# Shaping a nanobody against a carboxymuconolactone decarboxylase family protein

The starting design is a 118-residue nanobody that sits across several helices and the C-terminal tail of its target, a carboxymuconolactone decarboxylase family protein from Actinomycetes. All structures and binding effects here are computed, not measured in a lab.

Target sequence: MEPVRRDLPHGSRPLRGGTAQVSRTTVLDREVGQALSALSATAKRGLGDPGLAELVVIRASQLNHCAFCLDMHLALARRHGVSERQLDLLAAWEEAGDGVFDERERAALALTEAVTILTDGFVPAEVYSAAAKHFDEPRLAHLIALIVAINNWNRVMVARRIPPGGHTP

Starting nanobody: EVQLVESGGGLVQPGGSLRLSCAASGYTSSIVYMGWYRQAPGKGREFVAAIFLLGRTYYADSVKGRFTISRDNSKNTVYLQMNSLRAEDTAVYYCAAGTEENPYQAYWGQGTQVTVSS

Modelled complex:
Amino acid sequence: MEPVRRDLPHGSRPLRGGTAQVSRTTVLDREVGQALSALSATAKRGLGDPGLAELVVIRASQLNHCAFCLDMHLALARRHGVSERQLDLLAAWEEAGDGVFDERERAALALTEAVTILTDGFVPAEVYSAAAKHFDEPRLAHLIALIVAINNWNRVMVARRIPPGGHTP
Amino acid sequence: EVQLVESGGGLVQPGGSLRLSCAASGYTSSIVYMGWYRQAPGKGREFVAAIFLLGRTYYADSVKGRFTISRDNSKNTVYLQMNSLRAEDTAVYYCAAGTEENPYQAYWGQGTQVTVSS
């Protein structure tokens, strides 16, 4: 499988980290939050692999630069027994090789990247085929749903400027 | 459904201390964070402090060094020790919590009034 990776255009944009901005007071509507939560729960249950789910969720959160989601899911991953070595190397999973992430994990992570950075290849056929080799049709559907669910939460948390720890500047 | 019950609010003089408590019940998956927000009259709700799974804590700049958040995991109870209180700390303090199944949208308590006044 040939990795599809692009440099994200985030050069000199001052959207985060350095400068205090207007407070964001918009609260996520309760019913909207419940719908998003139901999607997340259904996808995780259908995938049936809590450790893999955390790897997928963390990788998407890294790609979308969602600090709240990343901080939260690193803690959850450890609770589900994901090794420190995998967590330390997850940002470089492709280069780390199959000694750190096995073929099934690598297929899931490649799909995570392709669905997250959707317009960078529109989920290439080789990425999808590799995932289909390791996940039967129902589990693949839930894996895709999980990637979608975390991308939704990444967007909600970043748009609301929710920092790690849930505090706002 | 998750329910949060705050206690410990009251009237205190400037420079004084209060300790708020919040107990969680009705959860079906683990509580992964608990925290405090406050709302003064005519203002929006603002973050105060939070404690996450494994004990990591976060504080708003306005309370750092004066407030301490802690958690009793055996009881799923969070505490906010508030020292060196100022008039601008006057607000309704709300407990918030997230679960493993829904860590993104907090459940909220009813709030407890803290009044700092001479």

Numbering runs sequentially along each chain, with no antibody scheme. The nanobody's first two binding loops, CDR1 and CDR2, lie along the target's helical stretch from D71 to R79. The third, CDR3, reaches a hydrophobic patch around target W153, while the framework meets the tail.

## Step 1: Positions 54 and 104

The nanobody takes two mutations, L to F at position 54 and Y to K at position 104. In CDR2, L54 rests against target R78. In CDR3, Y104 nestles among target F68, C69, W153 and M157 and hydrogen-bonds to H73.

The mutant is predicted to bind far less avidly than the starting design and is dropped. It has no reliable pose. A charged lysine in a hydrophobic patch is a plausible cause, though this step cannot separate the mutations.

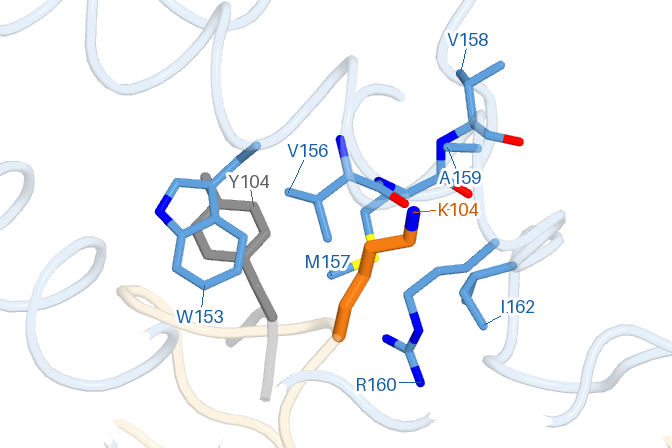
Y to K at position 104, overlaid on the earlier pose, with the old side chain gray, the new one orange, and target residues including W153 and M157 blue. In every panel, a dashed line is a polar contact in that particular model; a bond that most other predictions lack is treated as absent in the text.

## Step 2: Position 106

Next is A to L at position 106, a CDR3 site with no lasting target contact.

The predicted effect on binding is neutral, so alanine stays. Leucine reaches target H167, and nanobody Y33 gains a hydrogen bond to the target's G165 backbone, but these additions apparently count for little.

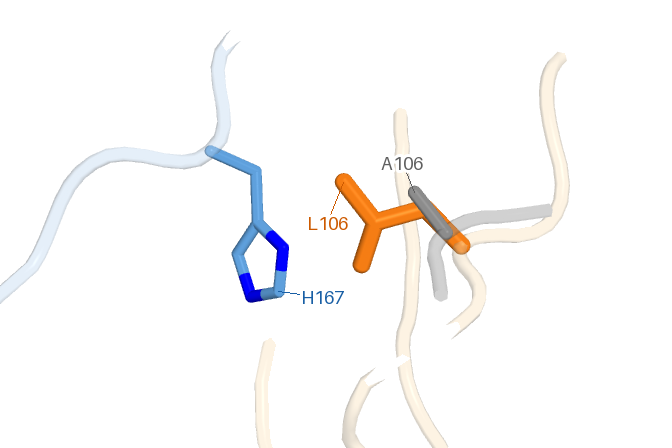
A to L at position 106, beside target H167.

## Step 3: Positions 33 and 56

This step pairs Y to R at position 33 with R to W at position 56. In CDR1, Y33 touches target M72, and in CDR2, R56 forms a salt bridge with target D71.

The variant's computed affinity stays about level with the start, and neither mutation is kept. R33 only grazes target H167 and P169, while W56 finds no steady partner. Neither original contact seems essential in this design.

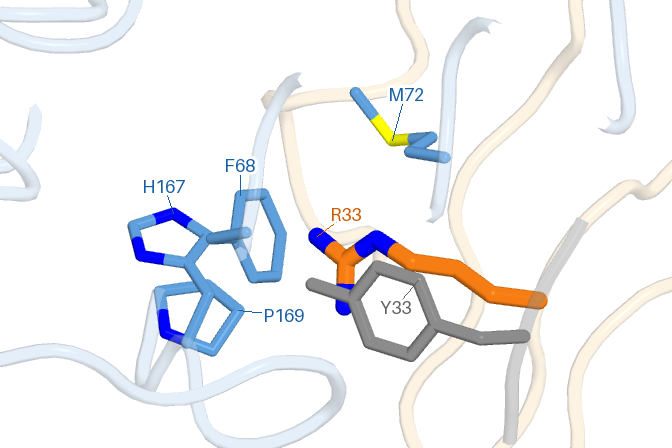
Y to R at position 33, with target F68, M72, H167 and P169.

## Step 4: Positions 30 and 98

The mutations are S to N at position 30, in CDR1, and G to R at position 98, in CDR3. S30 hydrogen-bonds to target R79, and G98 has no stable contact.

This mutant is expected to bind more avidly than the start and becomes the best design so far. N30 leans on target R79, and R98 on target F68. Nanobody Y33 gains hydrogen bonds to the tail's backbone, although R56 loses its salt bridge. Arginine may fill space that glycine leaves empty, but either mutation could contribute.

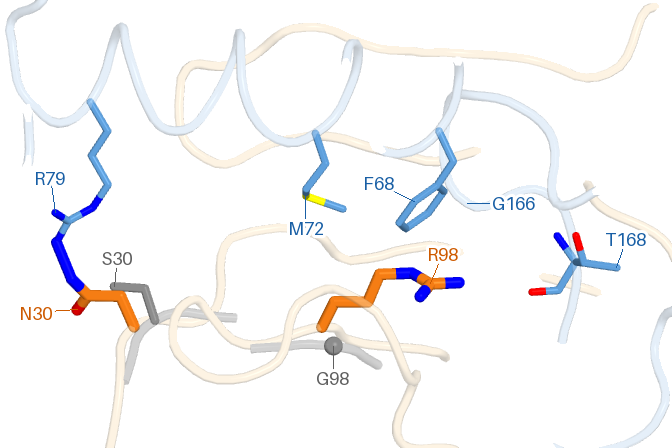
S to N at position 30 and G to R at position 98, with target residues including F68 and R79.

## Step 5: Position 104

The mutation is Y to M at position 104. The tyrosine now hydrogen-bonds to target H73 and lies against H73, W153 and M157.

The modelled effect is detrimental, so tyrosine stays. Methionine fits among target F68, C69, W153 and M157 but loses the hydrogen bond, suggesting that hydrophobic contact alone cannot replace the ring and its hydroxyl.

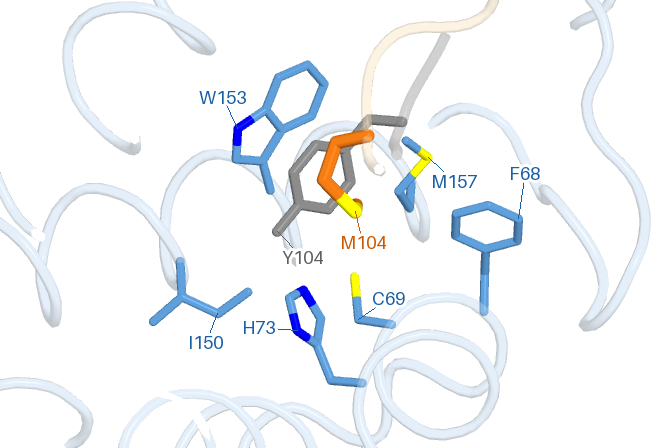
Y to M at position 104, with target residues including F68, H73, W153 and M157.

## Step 6: Position 54

Here L to F at position 54 comes alone, replacing the leucine that touches target R78.

Predicted affinity stays about level with the best design so far, which keeps its leucine. The ring spreads across target A75, R78 and R79, but the broader contact brings no evident benefit.

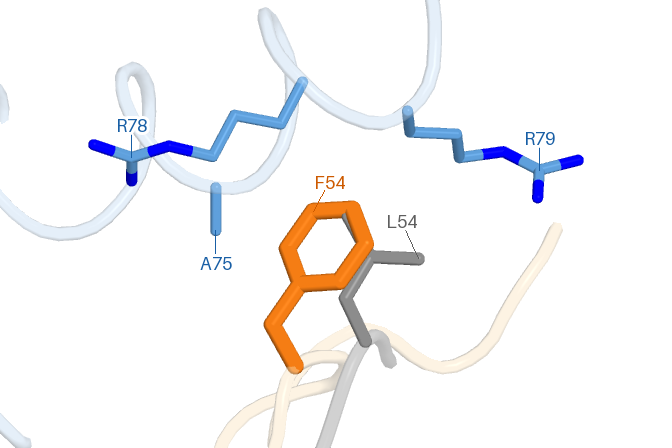
L to F at position 54, with target A75, R78 and R79.

## Step 7: Positions 58 and 104

Y to V at position 58 accompanies Y to W at position 104. In CDR2, Y58 hydrogen-bonds to target D71, while Y104 bonds to target H73 at the hydrophobic patch.

The mutant is predicted to bind far less avidly and is set aside. No dependable pose emerges. Both hydroxyls are gone, and tryptophan may be too bulky, but the blame cannot be divided.

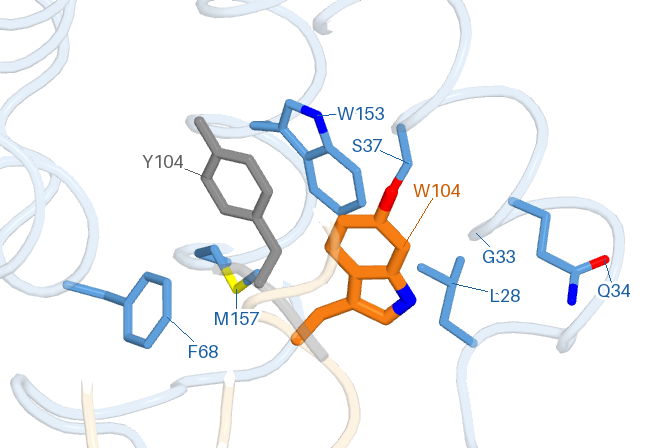
Y to W at position 104, with target residues including F68, W153 and M157.

## Step 8: Position 29

In CDR1, S to G at position 29 replaces a serine with no regular target contact.

The computed effect is favorable, and the mutation carries forward. Glycine makes no steady contact either. Elsewhere, nanobody Y33 and Y37 trade backbone hydrogen bonds around target G166 for contacts with H167, and nanobody L53 meets target A75. Glycine may let the loop settle differently, though the contacts offer no direct explanation.

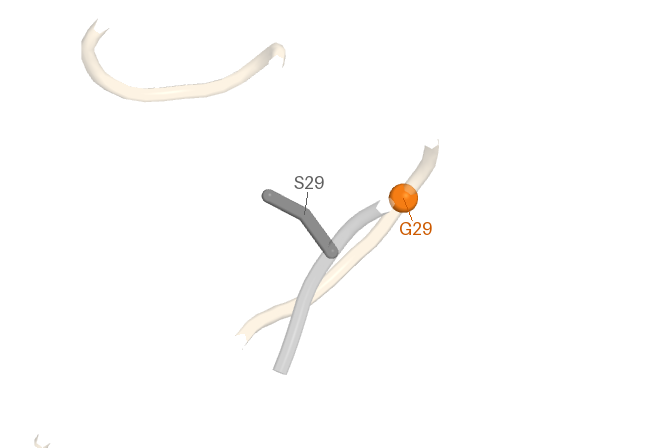
S to G at position 29, with no target residue near enough to show.

## Step 9: Positions 33 and 100

This step combines Y to F at position 33 and E to W at position 100. Y33 touches target G166 and H167. In CDR3, E100 rests on target L76 and hydrogen-bonds to H80.

Predicted affinity sinks far below the best design so far, and both mutations are discarded. The variant cannot be placed with confidence. Each mutation removes a polar group and tryptophan adds bulk, so either or both may be responsible.

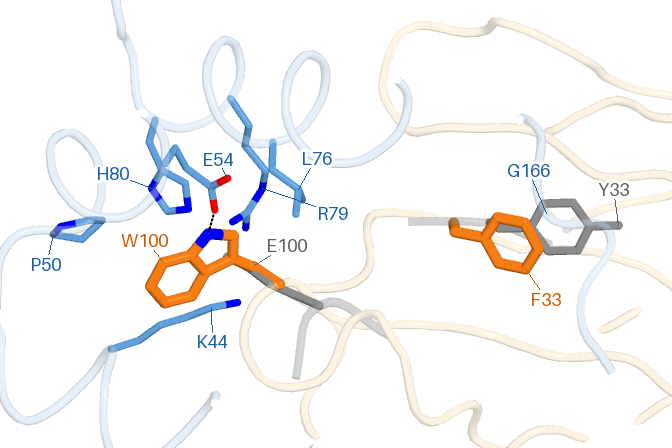
Y to F at position 33 and E to W at position 100, with target residues including K44, L76, H80 and G166.

## Step 10: Position 33

Y to T at position 33 shortens the side chain lying against target G166 and H167.

The mutant is expected to bind less avidly, so tyrosine remains. Threonine only brushes G166 and probably lacks the reach to support the target's tail.

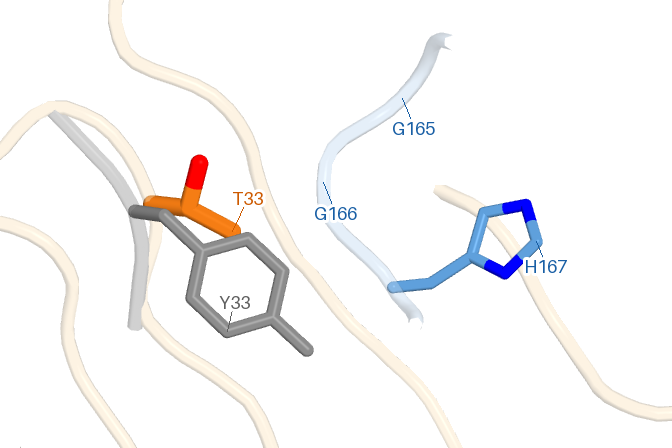
Y to T at position 33, with target G165, G166 and H167.

## Step 11: Position 52

In CDR2, F to R at position 52 replaces a ring that sits against target G165 and G166.

The predicted effect is strongly favorable, making this the best design so far. R52 forms a salt bridge with target D71, hydrogen-bonds to the backbones of D71 and G165, and lies on M72. Nanobody Y33 also gains contact with M72 and a hydrogen bond to target H167. Arginine's long, charged side chain appears to tie helix and tail together with bonds phenylalanine cannot make.

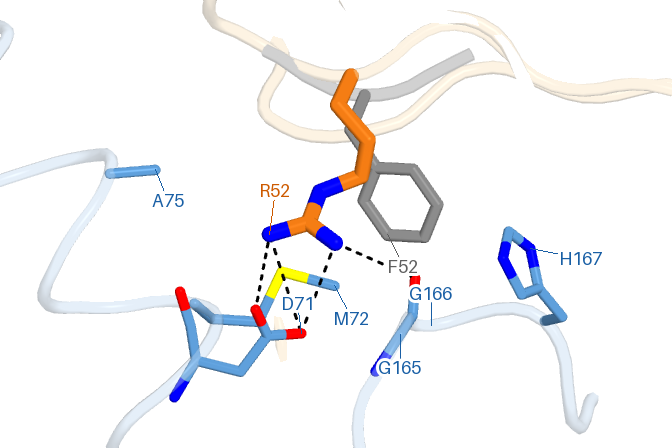
F to R at position 52, with target residues including D71, M72 and G165.

## Step 12: Position 98

Next is R to N at position 98. The arginine now touches target F68 and G166 and hydrogen-bonds to the backbones of G166 and T168.

Computed affinity falls far below the best design so far, so arginine stays. N98 has no lasting contact, probably because it is too short. This suggests that R98 is another bridge between helix and tail.

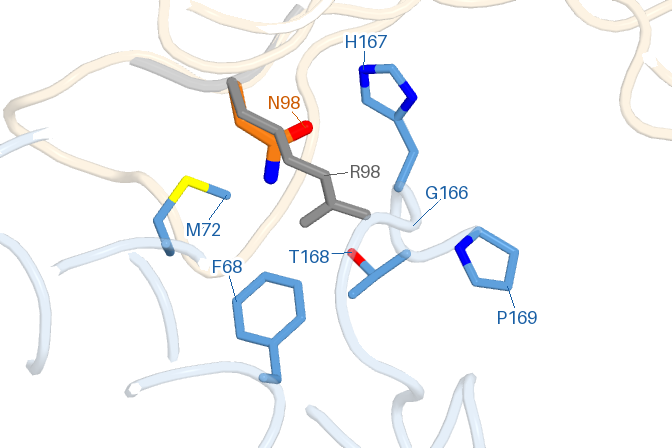
R to N at position 98, with target residues including F68, G166 and T168.

## Step 13: Positions 53 and 102

L to I at position 53 comes with N to R at position 102. In CDR2, L53 touches target A75, L76 and R79, and in CDR3, N102 touches target S37.

The mutant is predicted to bind much less avidly and is dropped. I53 loses L76, R102 still meets S37, and nanobody Y33 slips off target M72. Isoleucine's branching or the added charge might disturb the fit, but these modest changes do not explain so large a loss.

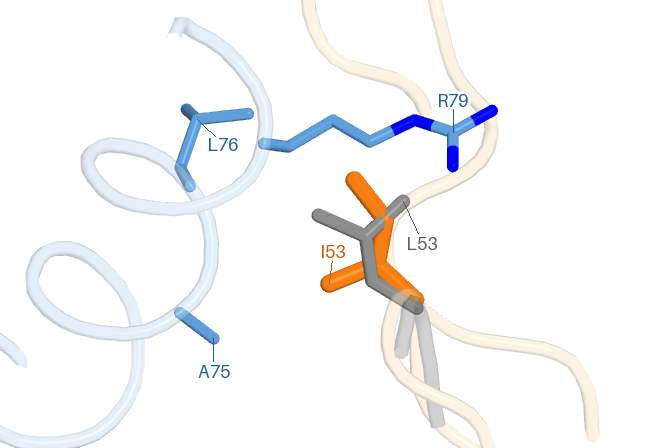
L to I at position 53, with target A75, L76 and R79.

## Step 14: Position 104

Y to R at position 104 replaces the tyrosine held among target F68, C69, W153 and M157 and bonded to H73.

The modelled effect is severely detrimental, and tyrosine is retained. No convincing pose is found. As with lysine earlier, the likely problem is a positive charge in hydrophobic surroundings.

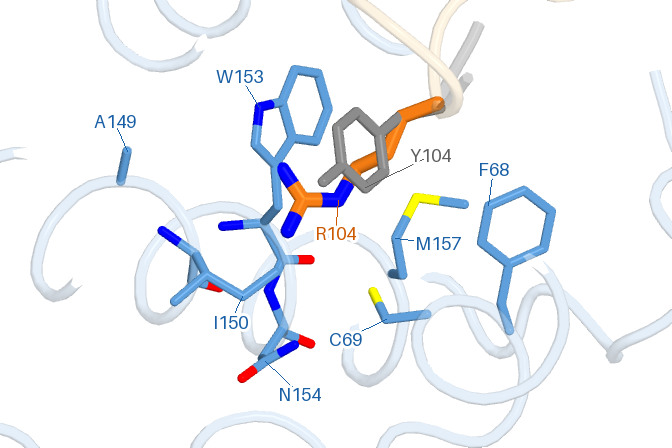
Y to R at position 104, overlaid on the earlier pose, with target residues including F68, C69, W153 and M157.

## Step 15: Position 100

The mutation is E to G at position 100. The glutamate now forms a salt bridge with target K44, hydrogen-bonds to H80 and touches L76, while sitting near the like charge of target E54.

Predicted affinity drops far below the best design so far, so glutamate stays. The variant has no reliable pose. The lost interactions, perhaps along with a looser loop, seem to outweigh any relief from repulsion.

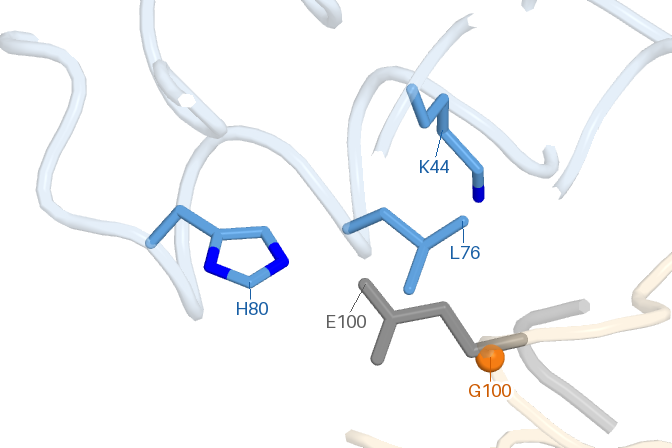
E to G at position 100, with target K44, L76 and H80.

## Step 16: Position 54

L to F at position 54 returns, now in a nanobody carrying G29 and R52. The leucine touches target A75 and R78.

The mutant is expected to bind far less avidly and is not kept. The ring again covers target A75, R78 and R79. However, R52 loses its hydrogen bond to the target's D71 backbone, and nanobody Y33 loses its contact with target M72 and its bond to H167. A previously neutral mutation may now be upsetting the network around R52.

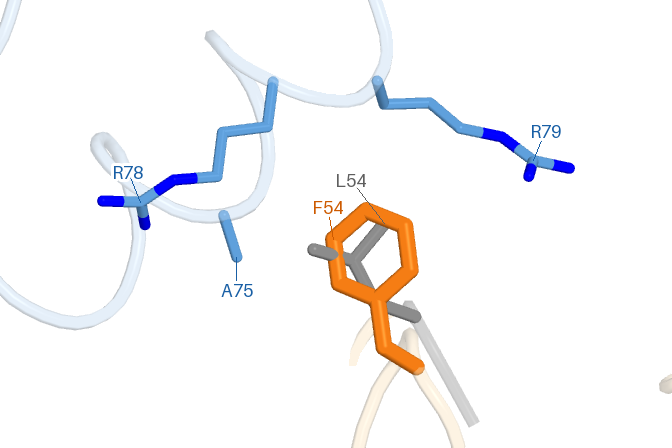
L to F at position 54, beside target A75, R78 and R79.

## What this target wants

The best design overall comes from step 11, with a confidently modelled interface and far better predicted binding than the start. It carries S to G at position 29, S to N at position 30, F to R at position 52 and G to R at position 98.

Final nanobody: EVQLVESGGGLVQPGGSLRLSCAASGYTGNIVYMGWYRQAPGKGREFVAAIRLLGRTYYADSVKGRFTISRDNSKNTVYLQMNSLRAEDTAVYYCAARTEENPYQAYWGQGTQVTVSS

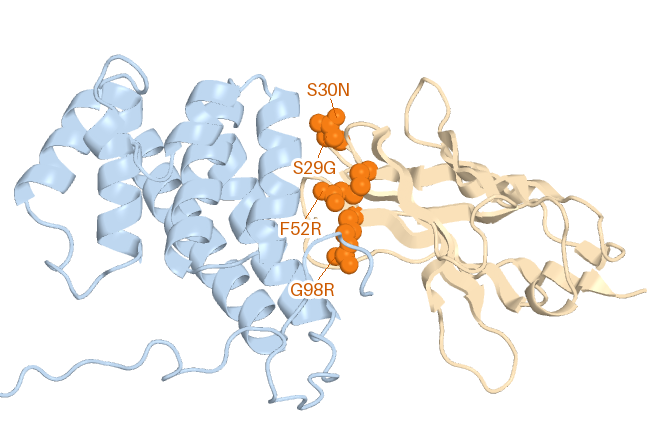
The final complex, with the target pale blue, the nanobody pale orange and the mutated side chains as orange spheres.

The predictions favor a binder that holds the target's helix and tail together. Arginine suits nanobody positions 52 and 98, meeting target D71 and F68 respectively while hydrogen-bonding to the tail's backbone. Position 104 favors tyrosine, with a ring for the hydrophobic patch and a hydroxyl for target H73, and position 100 favors glutamate facing target K44 and H80. Glycine at 29, tyrosine at 33 and leucines at 53 and 54 support this arrangement.

The same predictions argue against positive charge or methionine at 104, short side chains at 33, 98 or 100, and phenylalanine at 54 once G29 and R52 are in place.